Interviewer: What surface of the target does the binder cover?

Designer: A largely hydrophobic patch of helices and loops, running into the C-terminal tail of molybdopterin-guanine dinucleotide biosynthesis protein A from Cyanophyceae. The binder is a nanobody. Every structure here, and every gain, loss or tie, is a computed estimate rather than a measurement.

Interviewer: The target sequence is: MLKDIIQVIPKENYKLYLNFEDNCEGVVDISQLVEFSGIFAPLQDLNYFQTVKVNPEWGTIYWSNGADLDSDVLYSVVISSSLDQ

The starting nanobody is: QVQLQESGGGLVQPGGSLRLSCAASGSLSNFLLMGWYRQAPGKQRELVAAIWGNGTTNYADSVKGRFTISRDNAKNTVYLQMNSLKPEDTAVYYCTAIHRRERKLYWGQGTQVTVSS

A model of the two together, with the target as the first chain:
């Protein structure tokens, strides 16, 4: 169940709006998903965090230092968050 | 690296109950999110229930009120209690987990649930 990310829009704090190729969409709080250590340490700087881009070849999101997040992980988080409690 | 092993599937009559288990090879504290997906023949795989590291749970509308996801941290196991089963619940059920530090999604091999009179 691999769905490519087709759009990323940075929101307040460490949140990202994501839109997937099947029109699933949602907001993910990246600070709840990753530790800001190693290759992700620069993401603590919100100015840098907001430089995120979609990689259209792999359908992932990435930052210029090589940090990336897989679409299947992000899709799973988005659909799980969208389910009713 | 992470191994997820489902068990507890089987054949059951409509209205019956089953409890699925998903044993993880490591501590459940390693996971941001665990869940149960299902795939019926000829259908797309769908998420039916999820449990977050903080214990929050979410359910698909089709199973809400009938299915309960839970966990036992001491046994590194996540459960899906399925009550009031219907023929449309017939599917292979897959356990999933997102590892916090690896940021990878893991899948079990699946367990068959068949609801038939």

How are residues numbered?

Designer: Sequentially along each chain, with no antibody numbering scheme. Mutations are always in the binder, and each trial builds on the best design so far, the incumbent.

Interviewer: The first trial puts phenylalanine in place of both Leu32 and Leu33 in CDR1. Leu32 touches the target's Leu33, while the binder's Leu33 rests on target Val77 and Ser80. Briefly, what happens to binding?

Designer: It is predicted to suffer badly, and no reliable pose emerges. The rings may be too bulky together, though neither can be blamed individually.

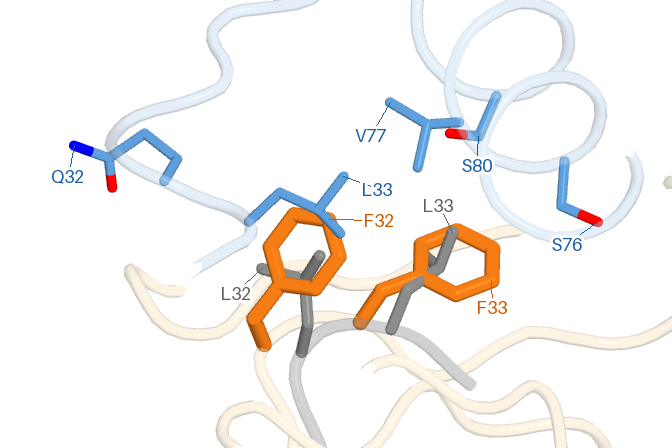
Phenylalanine in place of binder Leu32 and Leu33 near target Leu33, Val77 and Ser80, with old side chains gray, new ones orange and target residues blue. The close-ups each come from a single predicted structure, whose polar contacts are dashed; some don't hold up in repeat predictions, and the text doesn't count them.

Interviewer: Next come tyrosine in place of Leu32 and lysine in place of Asn58, a CDR2 residue that lies against target Leu83 and hydrogen-bonds to its backbone. Improvement or regression?

Designer: A predicted improvement, and both mutations carry forward. Tyr32 spans target Gln32, Leu33 and Val77. Lys58 hydrogen-bonds to the backbone of target Ser81 and touches Leu83 and Asp84. A broader ring and a positive charge near the acidic tail could both help.

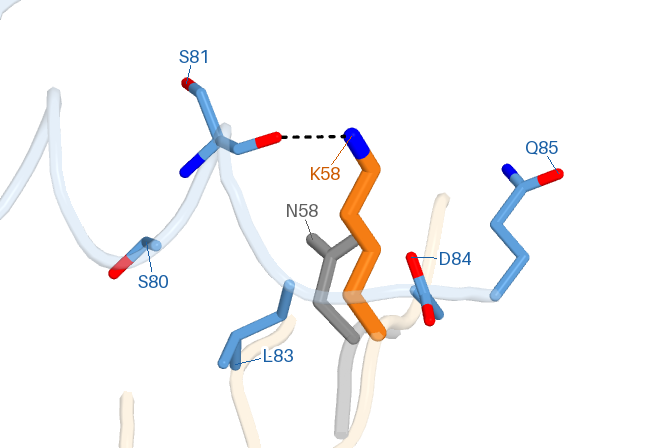
Lysine in place of Asn58, with target Ser81, Leu83 and Asp84.

Interviewer: Take methionine in place of Leu33, which rests on target Val77 and Ser80, and leucine in place of Tyr59, whose backbone hydrogen-bonds to that of target Asp84. Do they strengthen the hold?

Designer: No, modelled binding gets much weaker. Met33 keeps its partners and adds target Ser76, and Leu59 keeps the backbone bond. CDR3 loses contact with target Gln32 and Glu35, so the loops may have shifted.

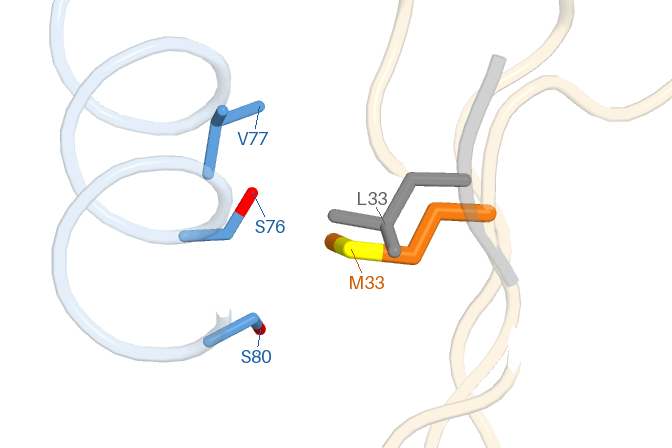
Methionine in place of binder Leu33, with target Ser76, Val77 and Ser80.

Interviewer: Consider aspartate in place of Thr56, which grazes target Gln85, and tyrosine in place of Lys58, which holds target Ser81, Leu83 and Asp84. Would that bind less well?

Designer: Yes, far less well by prediction, with no dependable placement on the target. Removing a positive charge and adding a negative one plausibly sits badly with the acidic tail.

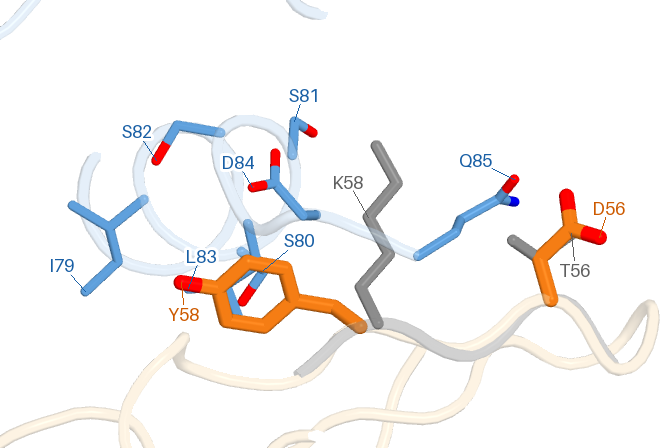
Aspartate in place of Thr56 and tyrosine in place of Lys58, laid onto the earlier pose near target Ser81, Leu83, Asp84 and Gln85.

Interviewer: In CDR3, Ile98 touches target Val73, and Leu105 touches target Asp72, Val73 and Ser76. How would you describe the impact of valine in place of Ile98 and isoleucine in place of Leu105?

Designer: Strongly negative, most likely. In the model Val98 only brushes the target, Ile105 keeps just Val73, and CDR3 again loses target Gln32 and Glu35. The loop seems to fit the helix less closely.

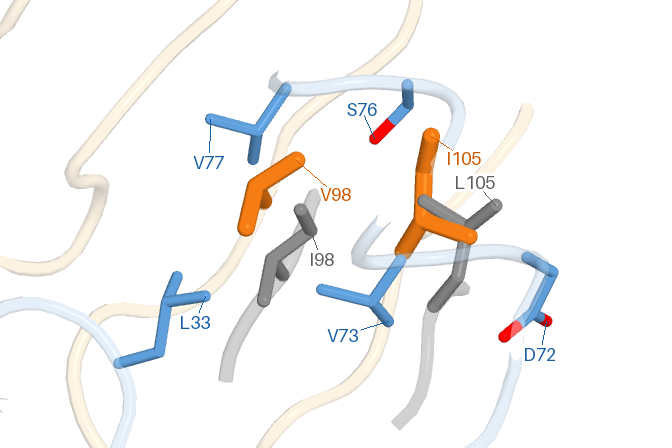
Valine in place of Ile98 and isoleucine in place of Leu105, with target Asp72, Val73 and Ser76.

Interviewer: Now arginine in place of Tyr59, with its backbone bond to target Asp84, and leucine in place of Arg103, which lies on target Val34, Phe40 and Leu69. The effect, in brief?

Designer: Predicted binding improves, and this becomes the incumbent. Arg59 retains the backbone bond, while Leu103 keeps those partners and adds target Leu33. Salt bridges to target Glu35 and Asp84 disappear elsewhere. Leucine probably suits that oily cluster better than a charge does, but Arg59 may contribute too.

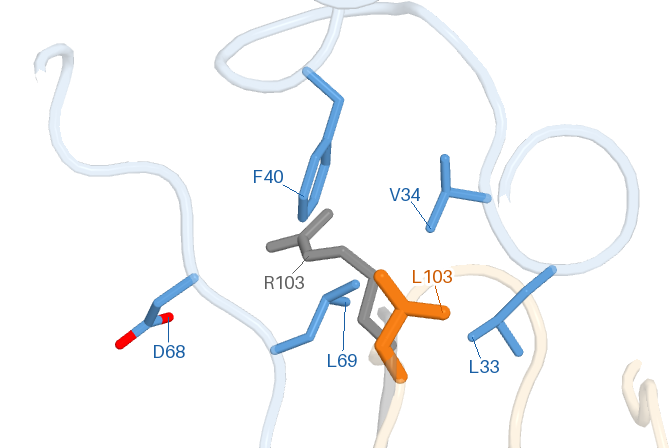
Leucine in place of Arg103, with target Leu33, Val34, Phe40 and Leu69.

Interviewer: What about aspartate in place of Lys58, which grips the target's tail from Ser81 to Gln85, with proline in place of Ile98, over target Val73? A step up or down?

Designer: A long step down in the predictions, leaving no credible pose. Aspartate could repel target Asp84, and proline could distort CDR3.

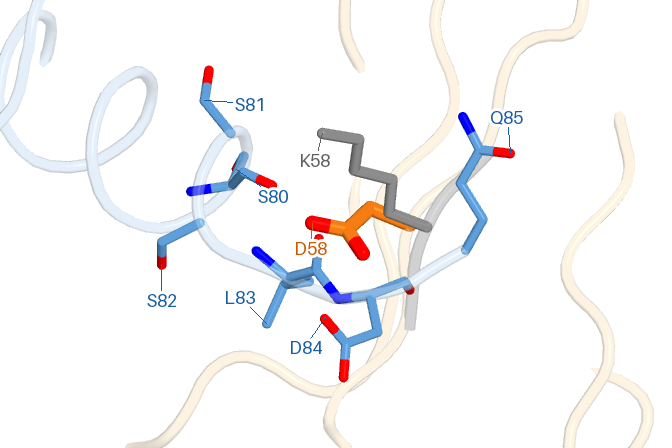
Aspartate in place of Lys58, laid onto the earlier pose near target Ser81, Leu83, Asp84 and Gln85.

Interviewer: Then aspartate in place of Ile98, on target Val73, and tyrosine in place of Leu105, on target Asp72 and Ser76. Does the binder hold on more tightly?

Designer: No, it is expected to hold far more weakly, and its position is uncertain. Burying a charge against valine is usually costly, and the ring may fit poorly as well.

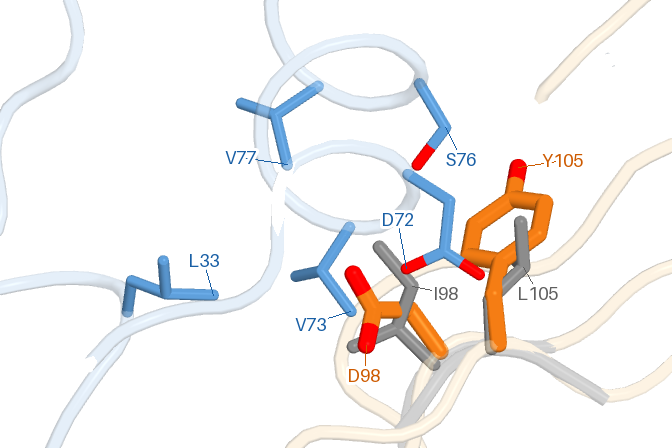
Aspartate in place of Ile98 and tyrosine in place of Leu105, laid onto the earlier pose near target Asp72, Val73 and Ser76.

Interviewer: Suppose we have serine in place of Leu33, which covers target Val77 and Ser80, and methionine in place of Leu105, beside target Asp72 and Ser76. Would binding fall below the incumbent's?

Designer: Yes, far below, as computed, and no convincing complex forms. Serine presumably leaves Val77 poorly covered, although methionine's share is unknown.

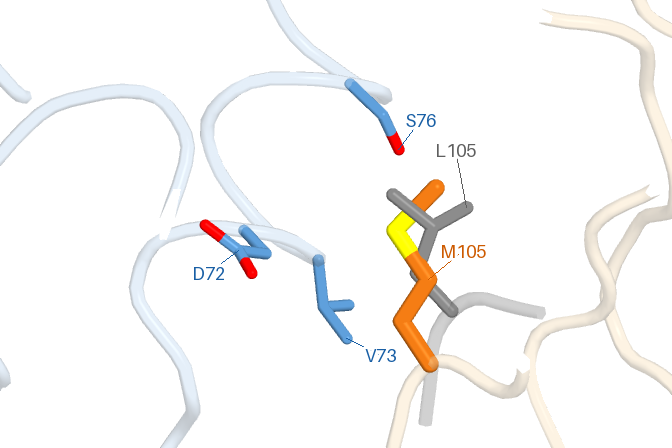
Methionine in place of Leu105, with target Asp72, Val73 and Ser76.

Interviewer: Tyr32 spans target Gln32, Leu33 and Val77, and the binder's Leu33 meets target Val77 and Ser80. What is the impact of tryptophan in place of Tyr32 and phenylalanine in place of Leu33?

Designer: Very negative, the predictions suggest. Trp32 hydrogen-bonds to the backbone of target Gln32, but Phe33 trades Val77 for Ser76, and binder Tyr37 and Trp52 lose target Ile79 and Ser81 respectively. The larger rings may unseat the binder.

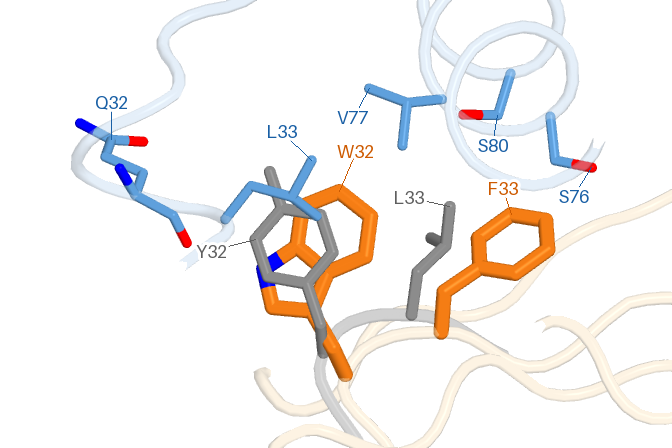
Tryptophan in place of Tyr32 and phenylalanine in place of binder Leu33, with target Gln32, Leu33, Ser76, Val77 and Ser80.

Interviewer: Next is aspartate in place of both His99 and Glu102, CDR3 residues with no steady hold on the target. Briefly, what does that do?

Designer: It improves predicted binding, so both mutations stay. Neither aspartate makes a lasting contact, and Leu105 loses target Ser76. The contacts don't explain the gain.

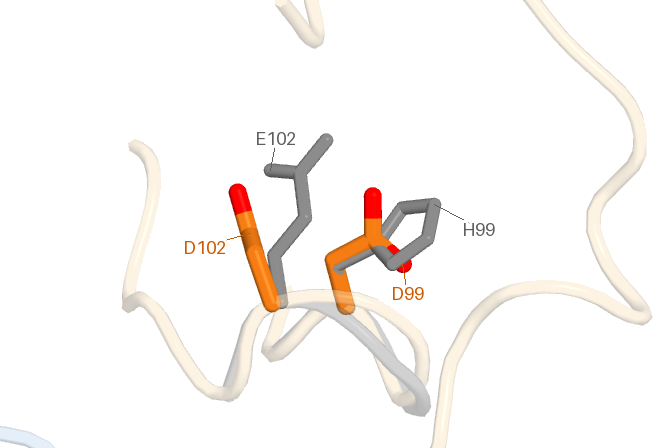
Aspartate in place of His99 and Glu102, with no target residue close enough to draw.

Interviewer: Consider alanine in place of Arg59, backbone-bonded to target Asp84, and phenylalanine in place of Leu103, against target Leu33, Val34 and Phe40. Improvement or regression?

Designer: A predicted regression. Ala59 loses the bond and only skims the tail. Phe103 reaches target Leu69 and Val73 but leaves Phe40. Either loss might be responsible.

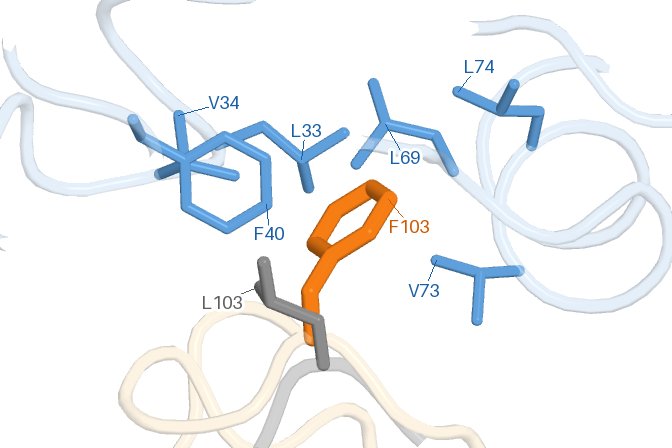
Phenylalanine in place of Leu103, with target Leu33, Val34, Phe40, Leu69 and Val73.

Interviewer: Does lysine in place of Arg59, at target Asp84, with valine in place of Ile98, at target Val73, strengthen binding?

Designer: No, computed binding stays roughly where it is, and the incumbent stands. The backbone bond and the Val73 contact both survive. Valine's being tolerated here hints that Ile105 is the problem in their earlier pairing, though the backgrounds differ.

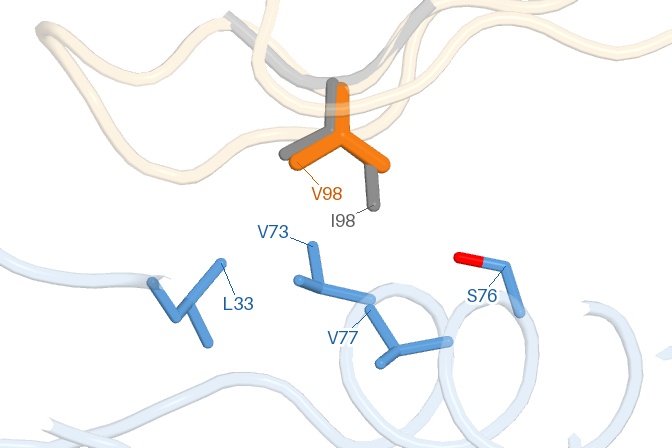
Valine in place of Ile98, with target Leu33, Val73, Ser76 and Val77.

Interviewer: Would phenylalanine in place of Ile98, on target Val73, and isoleucine in place of Leu105, on target Asp72, bind less well?

Designer: Yes, much less well in the model. Phe98 adds target Leu33 and Ile105 adds Val73, but binder Lys104 loses its salt bridge to target Asp70. The extra packing may come at the expense of the loop's alignment.

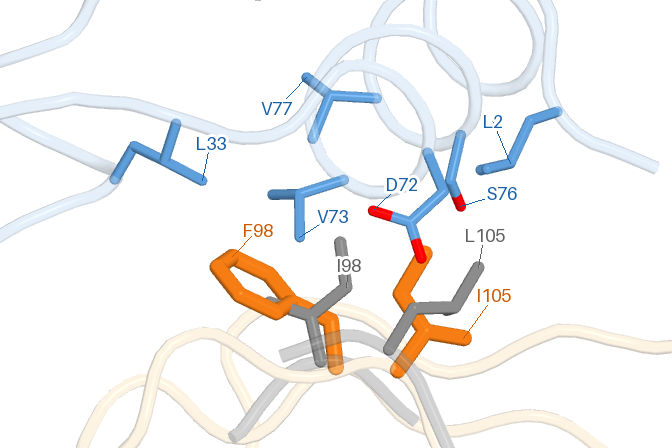
Phenylalanine in place of Ile98 and isoleucine in place of Leu105, with target Leu33, Asp72 and Val73.

Interviewer: In CDR2, Ala50 grazes target Ser80, and Trp52 lies over Ser80 and Ser81. How would you describe proline in place of each?

Designer: Most likely negative for predicted binding. Pro50 meets target Ser80 and Leu83, but Pro52 has no steady partner, and Lys58 loses target Ser81, Leu83 and Asp84. The prolines probably reshape the loop, besides removing a broad ring.

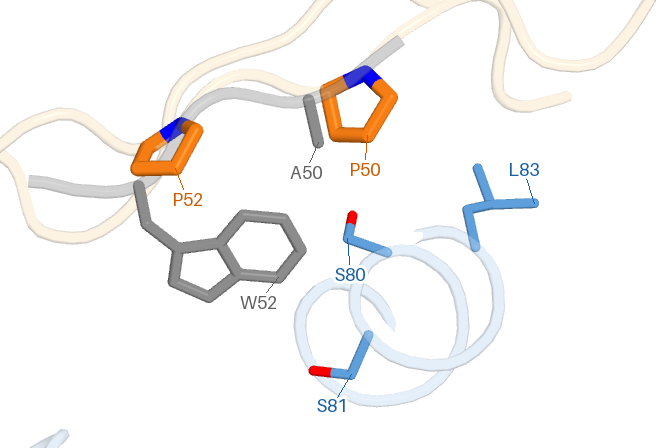
Proline in place of Ala50 and Trp52, with target Ser80, Ser81 and Leu83.

Interviewer: Now leucine in place of Tyr32, which spans target Gln32, Leu33 and Val77, and asparagine in place of Lys58, which holds the tail. Both are the starting residues. In short, the effect?

Designer: Predicted binding is impaired. Leu32 reaches only target Leu33, and Asn58 only Leu83. That supports the value of tyrosine and lysine as a pair, without separating them.

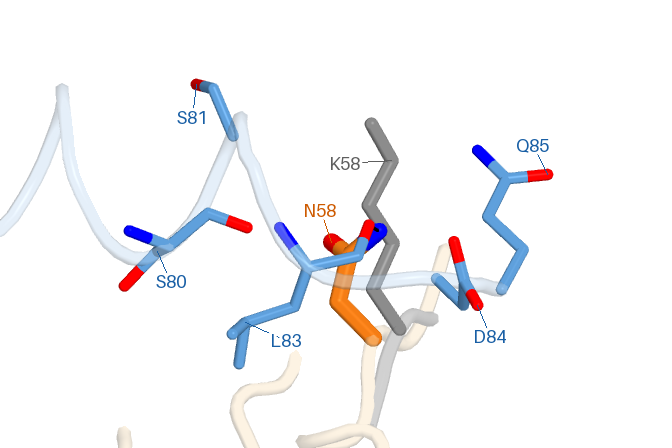
Asparagine in place of Lys58, with target Ser81, Leu83, Asp84 and Gln85.

Interviewer: Take glycine in place of Thr57, which brushes target Gln85, and lysine in place of Arg59, backbone-bonded to target Asp84. Better or worse?

Designer: Neither. It is predicted to be on par, so the incumbent remains. Gly57 still brushes Gln85, and Lys59 keeps the bond while also touching Gln85. Threonine's side chain seems dispensable here.

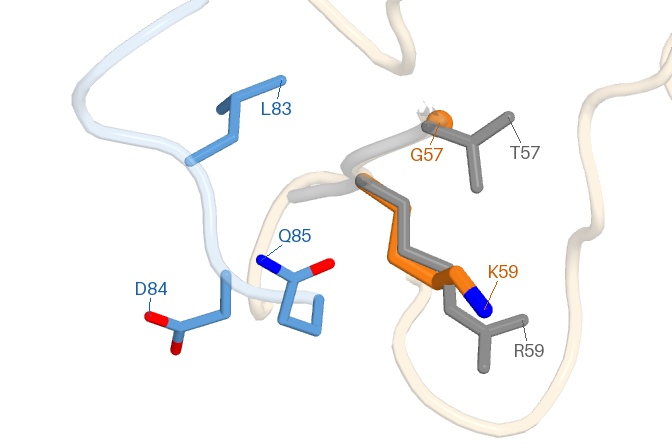
Glycine in place of Thr57 and lysine in place of Arg59, with target Leu83, Asp84 and Gln85.

Interviewer: Does tyrosine in place of both Trp52, over target Ser80 and Ser81, and Leu105, against target Asp72, tighten the hold?

Designer: No, the expected hold is far weaker. Tyr105 touches Asp72 and Ser76, but Tyr52 makes only glancing contact. Binder Leu33 loses target Val77, and Lys58 loses Ser81 and Asp84, suggesting that the whole face sits differently.

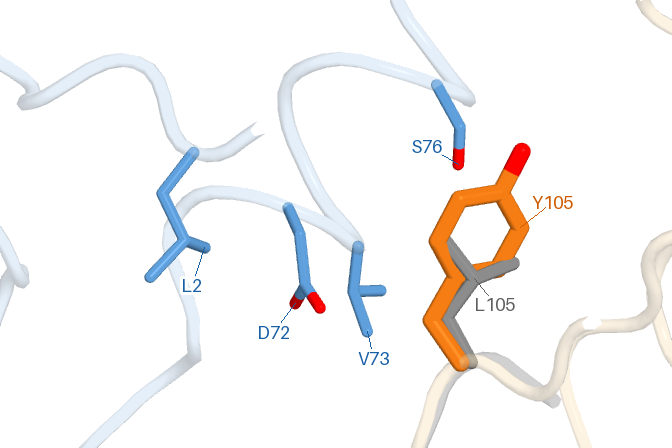
Tyrosine in place of Leu105, with target Asp72, Val73 and Ser76.

Interviewer: Which design is best overall?

Designer: The one carrying Tyr32, Lys58, Arg59, Asp99, Asp102 and Leu103. It is predicted to bind far better than the start, with a confidently modelled interface.

Its sequence is: QVQLQESGGGLVQPGGSLRLSCAASGSLSNFYLMGWYRQAPGKQRELVAAIWGNGTTKRADSVKGRFTISRDNAKNTVYLQMNSLKPEDTAVYYCTAIDRRDLKLYWGQGTQVTVSS

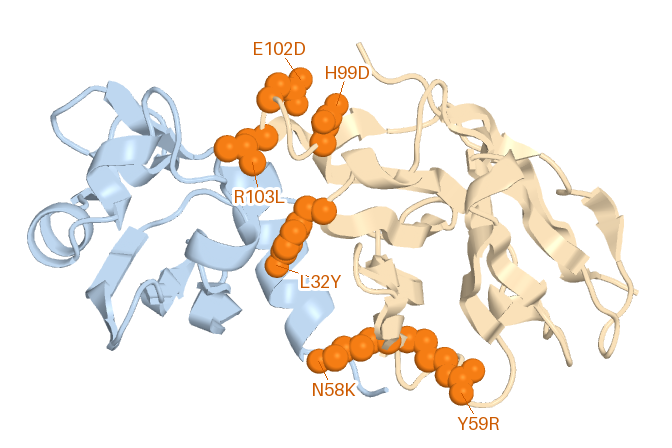
The whole final complex, with the target pale blue, the binder pale orange and side chains that differ from the start as orange spheres.

Interviewer: So what does this target want from a binder?

Designer: The predictions favor closely fitted hydrophobic side chains across the patch: Tyr32 over target Gln32, Leu33 and Val77, Leu103 against target Leu33, Val34 and Phe40, and isoleucine or valine at 98 over target Val73. Binder Leu33, Trp52 and Leu105 are best kept along the helix from target Asp72 to Ser81, with framework Tyr37 and Leu47 covering target Ile79.

At the acidic edges, they favor Lys58 and arginine or lysine at 59 by the tail, and Lys104 paired with target Asp70. Aspartates at 99 and 102 are favored together, for reasons unclear.

They disfavor added negative charge at 56, 58 or 98, prolines in these loops, and replacing binder Leu33 or Leu105, even with something similar. Since every mutation comes with a partner, those cautions are firmer for the pairs than for any single residue.